Mutating a nanobody against Cx9C motif-containing protein 4

The target is Cx9C motif-containing protein 4, mitochondrial, from Agaricomycetes; the sequence used may be one domain of it: MPSKPACQAEACDLQSCLNKHAYQPEKCDTVLRQLYECCDKFHTETSGSGESSACPQHSVVQRWLRNHPKGGA

The starting binder is a nanobody, numbered sequentially from its first residue: QVQLVESGGGSVQAGGSLRLSCAASGSLSDFITVGWFRQAPGKEREGVAALIIVVGGPYYANSVKGRFTVSLDNAKNTVYLQMNSLKPEDTALYYCAATDGLESVEGSTREYIYWGQGTQVTVSA

Every structure and binding effect below comes from computation; nobody has made or tested any of these binders.

1. Q: Does E106S, a mutation in the binder's third binding loop (CDR3), cost us anything in binding to the target?

A: No cost; predicted binding holds at about the same level, and the starting design stays the current lead. The mutation swaps a negatively charged side chain for a small polar one. Neither version has a reliable modelled pose, so we can't say what residue 106 touches before or after, and the contacts explain nothing here.

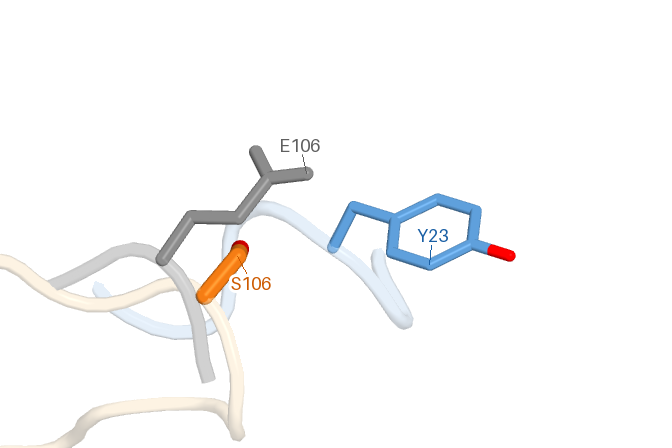
E106S in the binder, with the old side chain in gray, the new one in orange and target residue Y23 in blue. These views use one predicted model apiece and draw its polar contacts as dashes; the text goes by what most predictions agree on, which may be fewer bonds.

2. Q: Does S104Y, also in CDR3, reduce binding to the target?

A: Yes, the variant is predicted to bind worse, so the starting design remains the current lead. Tyrosine is far larger than serine and brings an aromatic ring. That bulk may be hard to fit at this position, but this is only a guess, because the model places neither side chain against the target with confidence.

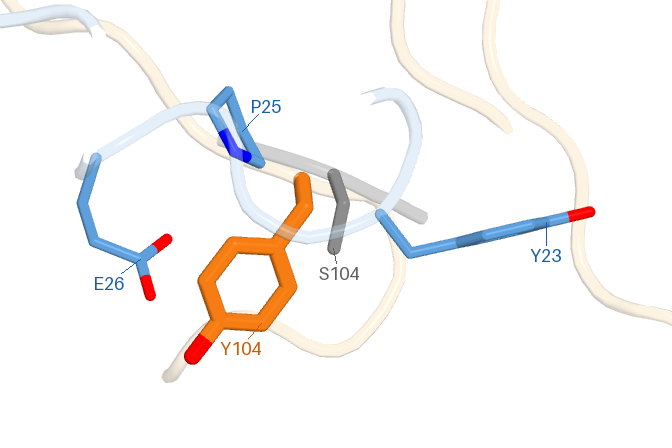
S104Y in the binder, shown with target residues Y23, P25 and E26.

3. Q: I'm worried G101R might wreck binding. It puts a long, positively charged side chain where CDR3 has none. Should I be?

A: No, it is predicted to improve binding, and this variant becomes the current lead. A pose now emerges, in which R101 only brushes the target's H68 and A73. G101 had no dependable pose to compare with. Contacts this light don't account for the gain, so the reason stays open.

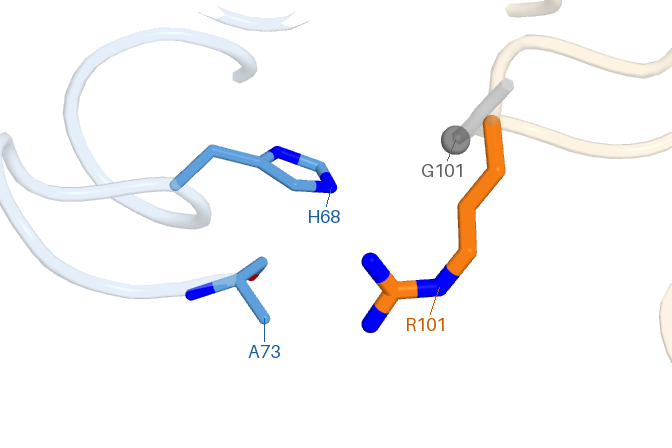
G101R in the binder, shown with target residues H68 and A73.

4. Q: Briefly: E106F and binding?

A: Impairs it, and by a large margin in the prediction; the lead with R101 stays. In that lead, E106 rests against the target's Y23. With phenylalanine there, the model no longer offers a trustworthy pose. E106S left binding about level in the starting design, so losing the charge is probably not the whole problem; the large, greasy ring may be what this spot tolerates poorly.

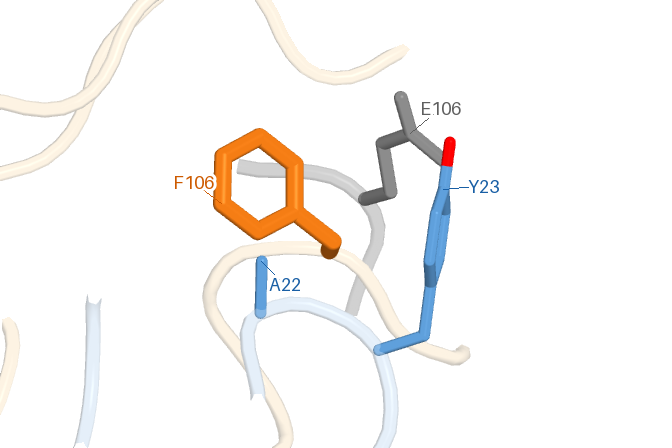
E106F in the binder, with the variant laid onto the earlier design's pose, near target residues A22 and Y23.

5. Q: Does G57T, in the second binding loop (CDR2), cost us anything in binding to the target?

A: No, it is predicted to gain binding, and the variant becomes the current lead. G57 has no side chain to offer and makes only faint contact with the target's Q15. T57 lies against L18 instead, and the backbone of neighboring V55 now hydrogen-bonds to Q15. A likely reason is that threonine's methyl group gives the target's leucine something nonpolar to meet.

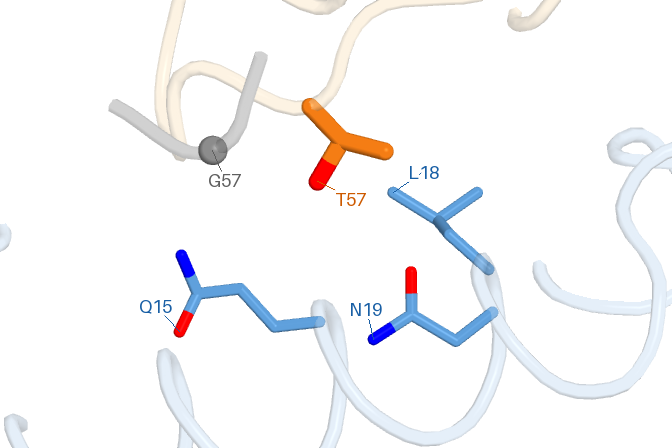
G57T in the binder, shown with target residues Q15, L18 and N19.

6. Q: Does G56S, right beside that threonine, reduce binding to the target?

A: No, predicted binding holds, and the current lead is kept. Neither G56 nor S56 settles against the target. Nearby, Y59 picks up contacts with the target's Y23 and P25, and the backbone of Y60 hydrogen-bonds to Y23. These additions bring no predicted benefit, a reminder that a longer list of contacts is not automatically a better binder.

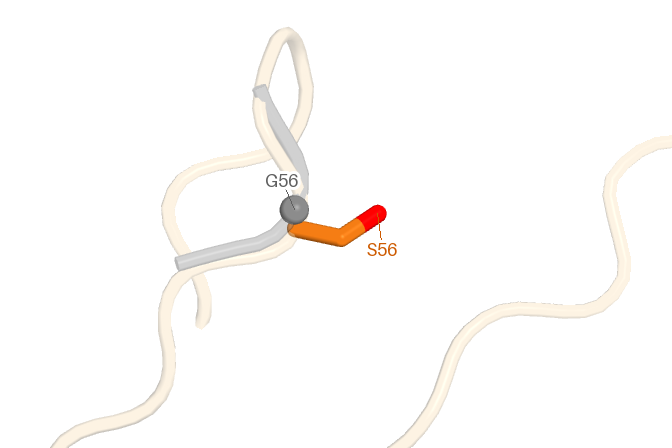
G56S in the binder; no target residue is close enough to be drawn.

7. Q: I'm worried V105L, in CDR3, might wreck binding. Should I be?

A: No, it seems to leave predicted binding alone, and the current lead doesn't change. Valine and leucine are both nonpolar and differ little in size, and neither makes a lasting contact with the target from position 105. The binder's K65 gains a hydrogen bond to the target's Y23, without visible profit. The side chain probably matters little because it sits away from the target.

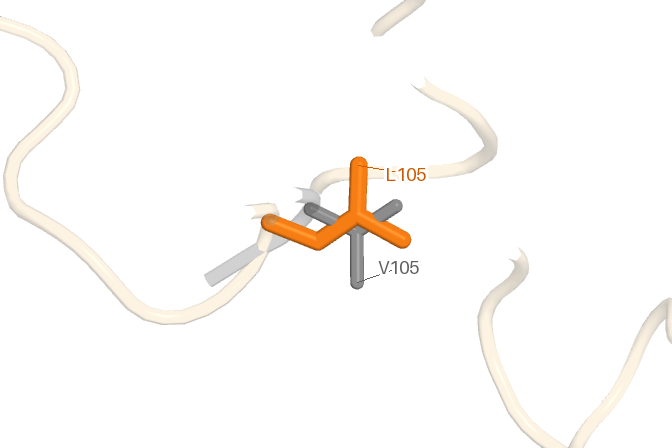
V105L in the binder; no target residue is close enough to be drawn.

8. Q: Briefly: D100N, in CDR3, and binding?

A: Impairs it, according to the prediction, so the current lead stays. D100 does several jobs: its backbone hydrogen-bonds to the target's W64, while its side chain hydrogen-bonds to H68 and rests against it. N100 still lies against H68, but both hydrogen bonds are gone. Asparagine is nearly the same size but uncharged, so the negative charge is probably what suits the histidine.

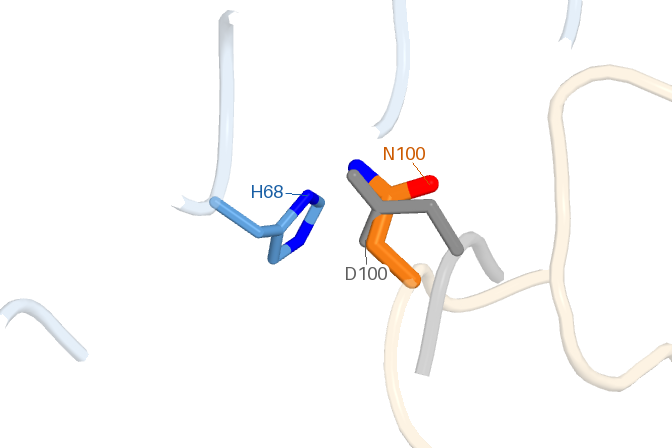
D100N in the binder, shown with target residue H68.

9. Q: Does S29P, in the first binding loop (CDR1), cost us anything in binding to the target?

A: No cost; predicted binding holds, and the current lead remains. S29 grazes the target's P56 and V60, and P29 grazes V60 alone. Elsewhere, Y59 gains a contact with P25. With so little contact at position 29 to begin with, there is probably little to lose.

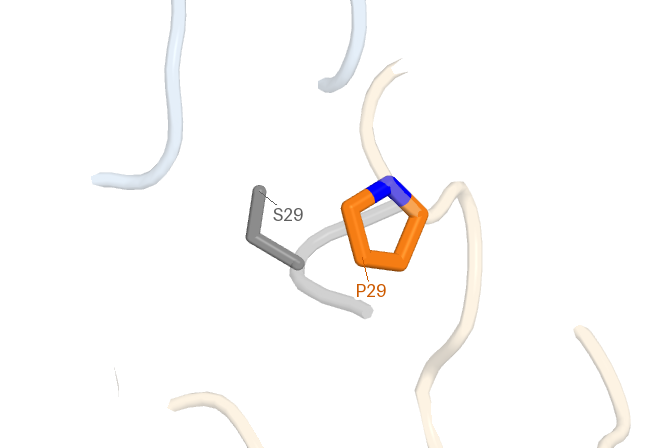
S29P in the binder, with the old binder laid onto the new pose; no target residue is close enough to be drawn.

10. Q: Does the pair I32V in CDR1 and I113D in CDR3 reduce binding to the target?

A: No, predicted binding holds, and the current lead is unchanged. I32 sits against the target's L32, Y36 and W64; the shorter V32 keeps only L32. Position 113 has no steady contact either way, and K65 gains a hydrogen bond to Y23. Valine is still nonpolar, which may be enough here, but the two mutations come together, so neither effect can be read alone.

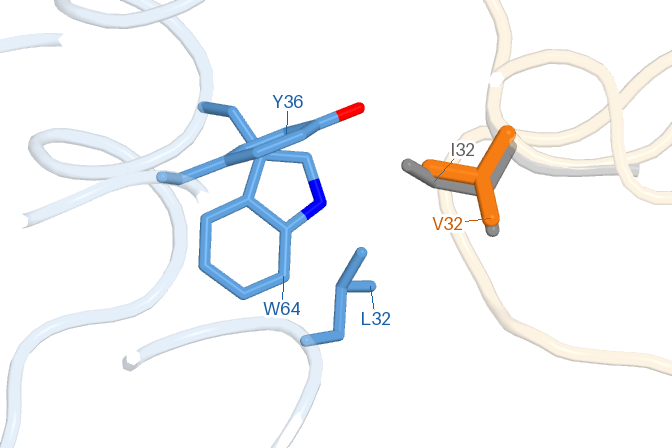
I32V in the binder, shown with target residues L32, Y36 and W64.

11. Q: I'm worried I32S might wreck binding. Should I be?

A: Yes, binding is predicted to worsen, and the current lead stays. Where I32 sits firmly against the target's L32, Y36 and W64, S32 makes only slight contact with L32 and W64. Binder residue V55 also loses its contact with A11 and its backbone hydrogen bond to Q15, while T57 gains a hydrogen bond to Q15. A small polar side chain is probably a poor match for this nonpolar patch.

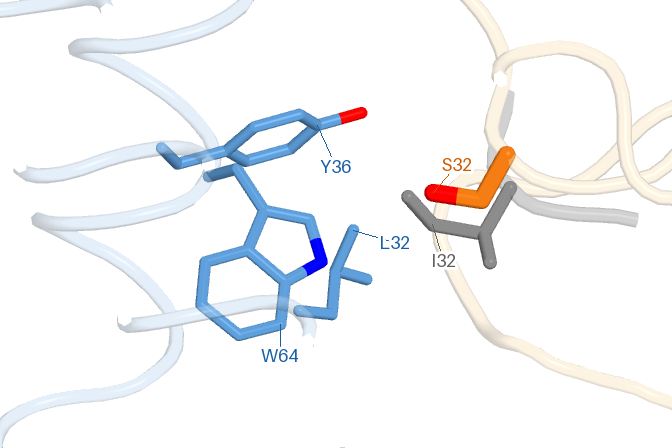
I32S in the binder, shown with target residues L32, Y36 and W64.

12. Q: Briefly: V55H, in CDR2, and binding?

A: Impairs it badly, by prediction, and the current lead stays. V55 nestles against the target's A11 and L14, and its backbone hydrogen-bonds to Q15. H55 reaches L14, Q15 and L18 but gives up A11 and that hydrogen bond. Neighboring V54 also lets go of L35 and P56, and T57 of L18. The larger, more polar ring probably disturbs its neighbors more than its own new contacts repay.

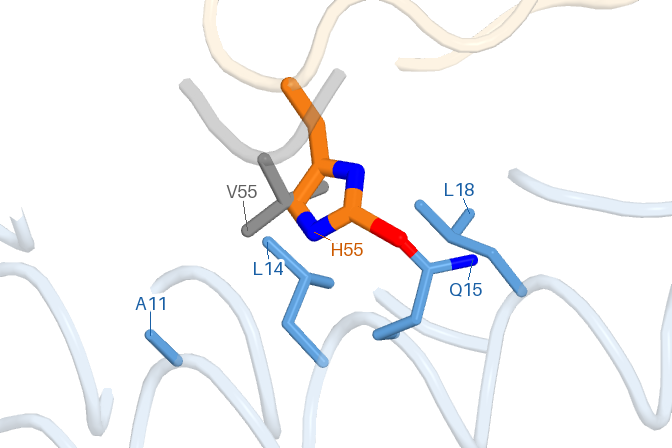
V55H in the binder, shown with target residues A11, L14, Q15 and L18.

13. Q: Does pairing D100N with S104L, both in CDR3, cost us anything in binding to the target?

A: Yes, a large loss is predicted, and the current lead stays. N100 keeps the backbone hydrogen bond to the target's W64 but loses both its hydrogen bond to H68 and its contact there. S104 touches P25; L104 touches A22, Y23 and P25. So extra nonpolar contact doesn't rescue the variant. D100N alone is already predicted to hurt, but how much S104L adds can't be separated out.

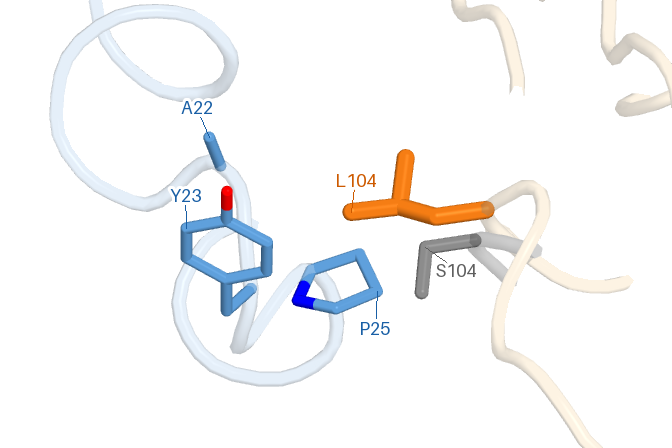
S104L in the binder, shown with target residues A22, Y23 and P25.

14. Q: Does the pair I52V and I53V, both in CDR2, reduce binding to the target?

A: No, it is predicted to increase it, and this variant becomes the current lead. V52 lies against the target's L18 just as I52 does, and position 53 has no steady contact before or after. Y59 gains P25, and S104 gains Y23. Slightly smaller side chains may let the loop settle better, but the contacts don't prove it, and the credit can't be divided between the two.

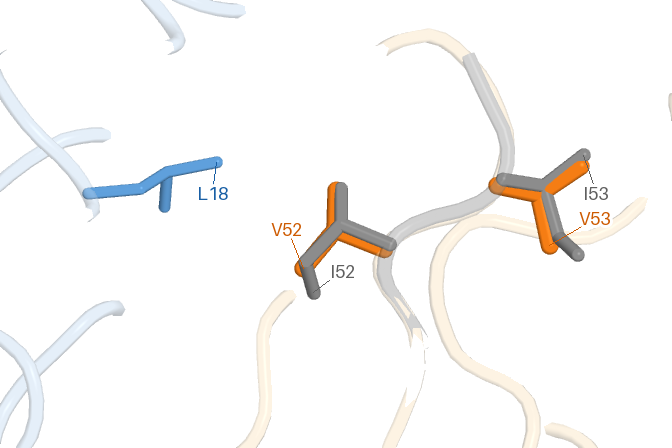
I52V and I53V in the binder, shown with target residue L18.

15. Q: I'm worried E106S, now made in this newer lead, might wreck binding. Should I be?

A: No, it seems to leave predicted binding alone, and the current lead stays. E106 barely meets the target's Y23 here, and S106 has no steady contact at all. Giving up such a weak touch probably costs little, which agrees with the same mutation in the starting design.

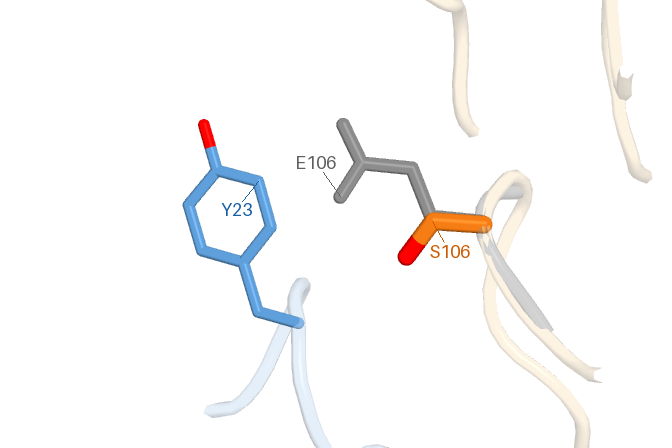
E106S in the binder, shown with target residue Y23.

16. Q: Briefly: V55Y in CDR2 with E103L in CDR3, and binding?

A: Impairs it badly, by prediction, and the current lead stays. Y55 touches the target's A11, L14 and Q15, and its side chain hydrogen-bonds to the backbone of A11, but the V55 backbone bond to Q15 is lost. V54 again loses L35 and P56, and S104 loses Y23. Residue 103 only skims P25 either way. Bulk at 55 is a plausible cause, though E103L can't be cleared.

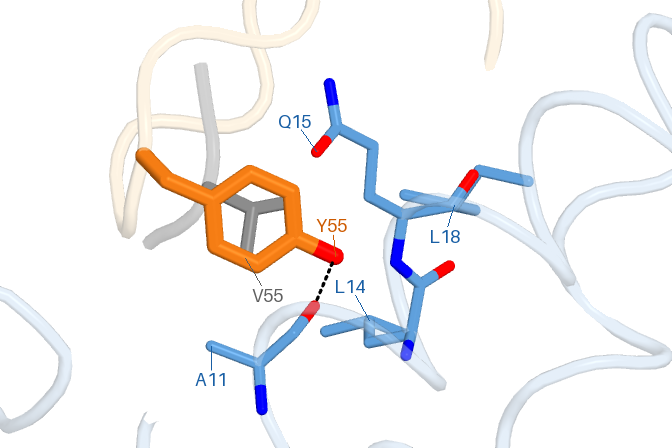
V55Y in the binder, shown with target residues A11, L14, Q15 and L18.

The best design overall is therefore the lead carrying G101R, G57T, I52V and I53V, predicted to bind far better than the start, with a moderately confident interface: QVQLVESGGGSVQAGGSLRLSCAASGSLSDFITVGWFRQAPGKEREGVAALVVVVGTPYYANSVKGRFTVSLDNAKNTVYLQMNSLKPEDTALYYCAATDRLESVEGSTREYIYWGQGTQVTVSA

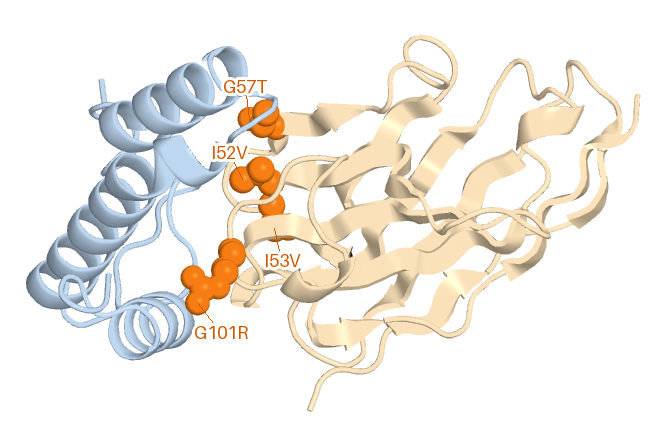
The whole final complex, with the target in pale blue, the binder in pale orange and the side chains that differ from the start as orange spheres.

What does this target want from a binder? The predictions favor a nonpolar center with charged and polar contacts around it. In CDR2, position 55 favors a compact valine: histidine there fares far worse, as does tyrosine, though the latter came with E103L. V54 beside it meets the target's L35, Y36 and P56, and V52 and T57 both meet L18. In CDR1, position 32 favors a nonpolar side chain; serine is predicted to hurt, while valine holds in company with I113D. L102 in CDR3 adds contacts with L18, P25, C28 and L32, though it was never varied.

Around that center, D100 should keep its negative charge near H68, since asparagine is predicted to weaken binding both times, once alongside S104L. D30 forms a salt bridge with the target's R63, and the Y59 side chain hydrogen-bonds to the backbone of L18; both look useful but are untested by mutation. Arginine at 101 is favored for reasons the contacts don't show.

Avoid bulk at 104, where tyrosine is predicted to hurt and leucine appears only in a losing pair, and avoid phenylalanine at 106, where serine is tolerated. Positions 29, 56 and 105 accept the single changes tried, so they offer little leverage so far.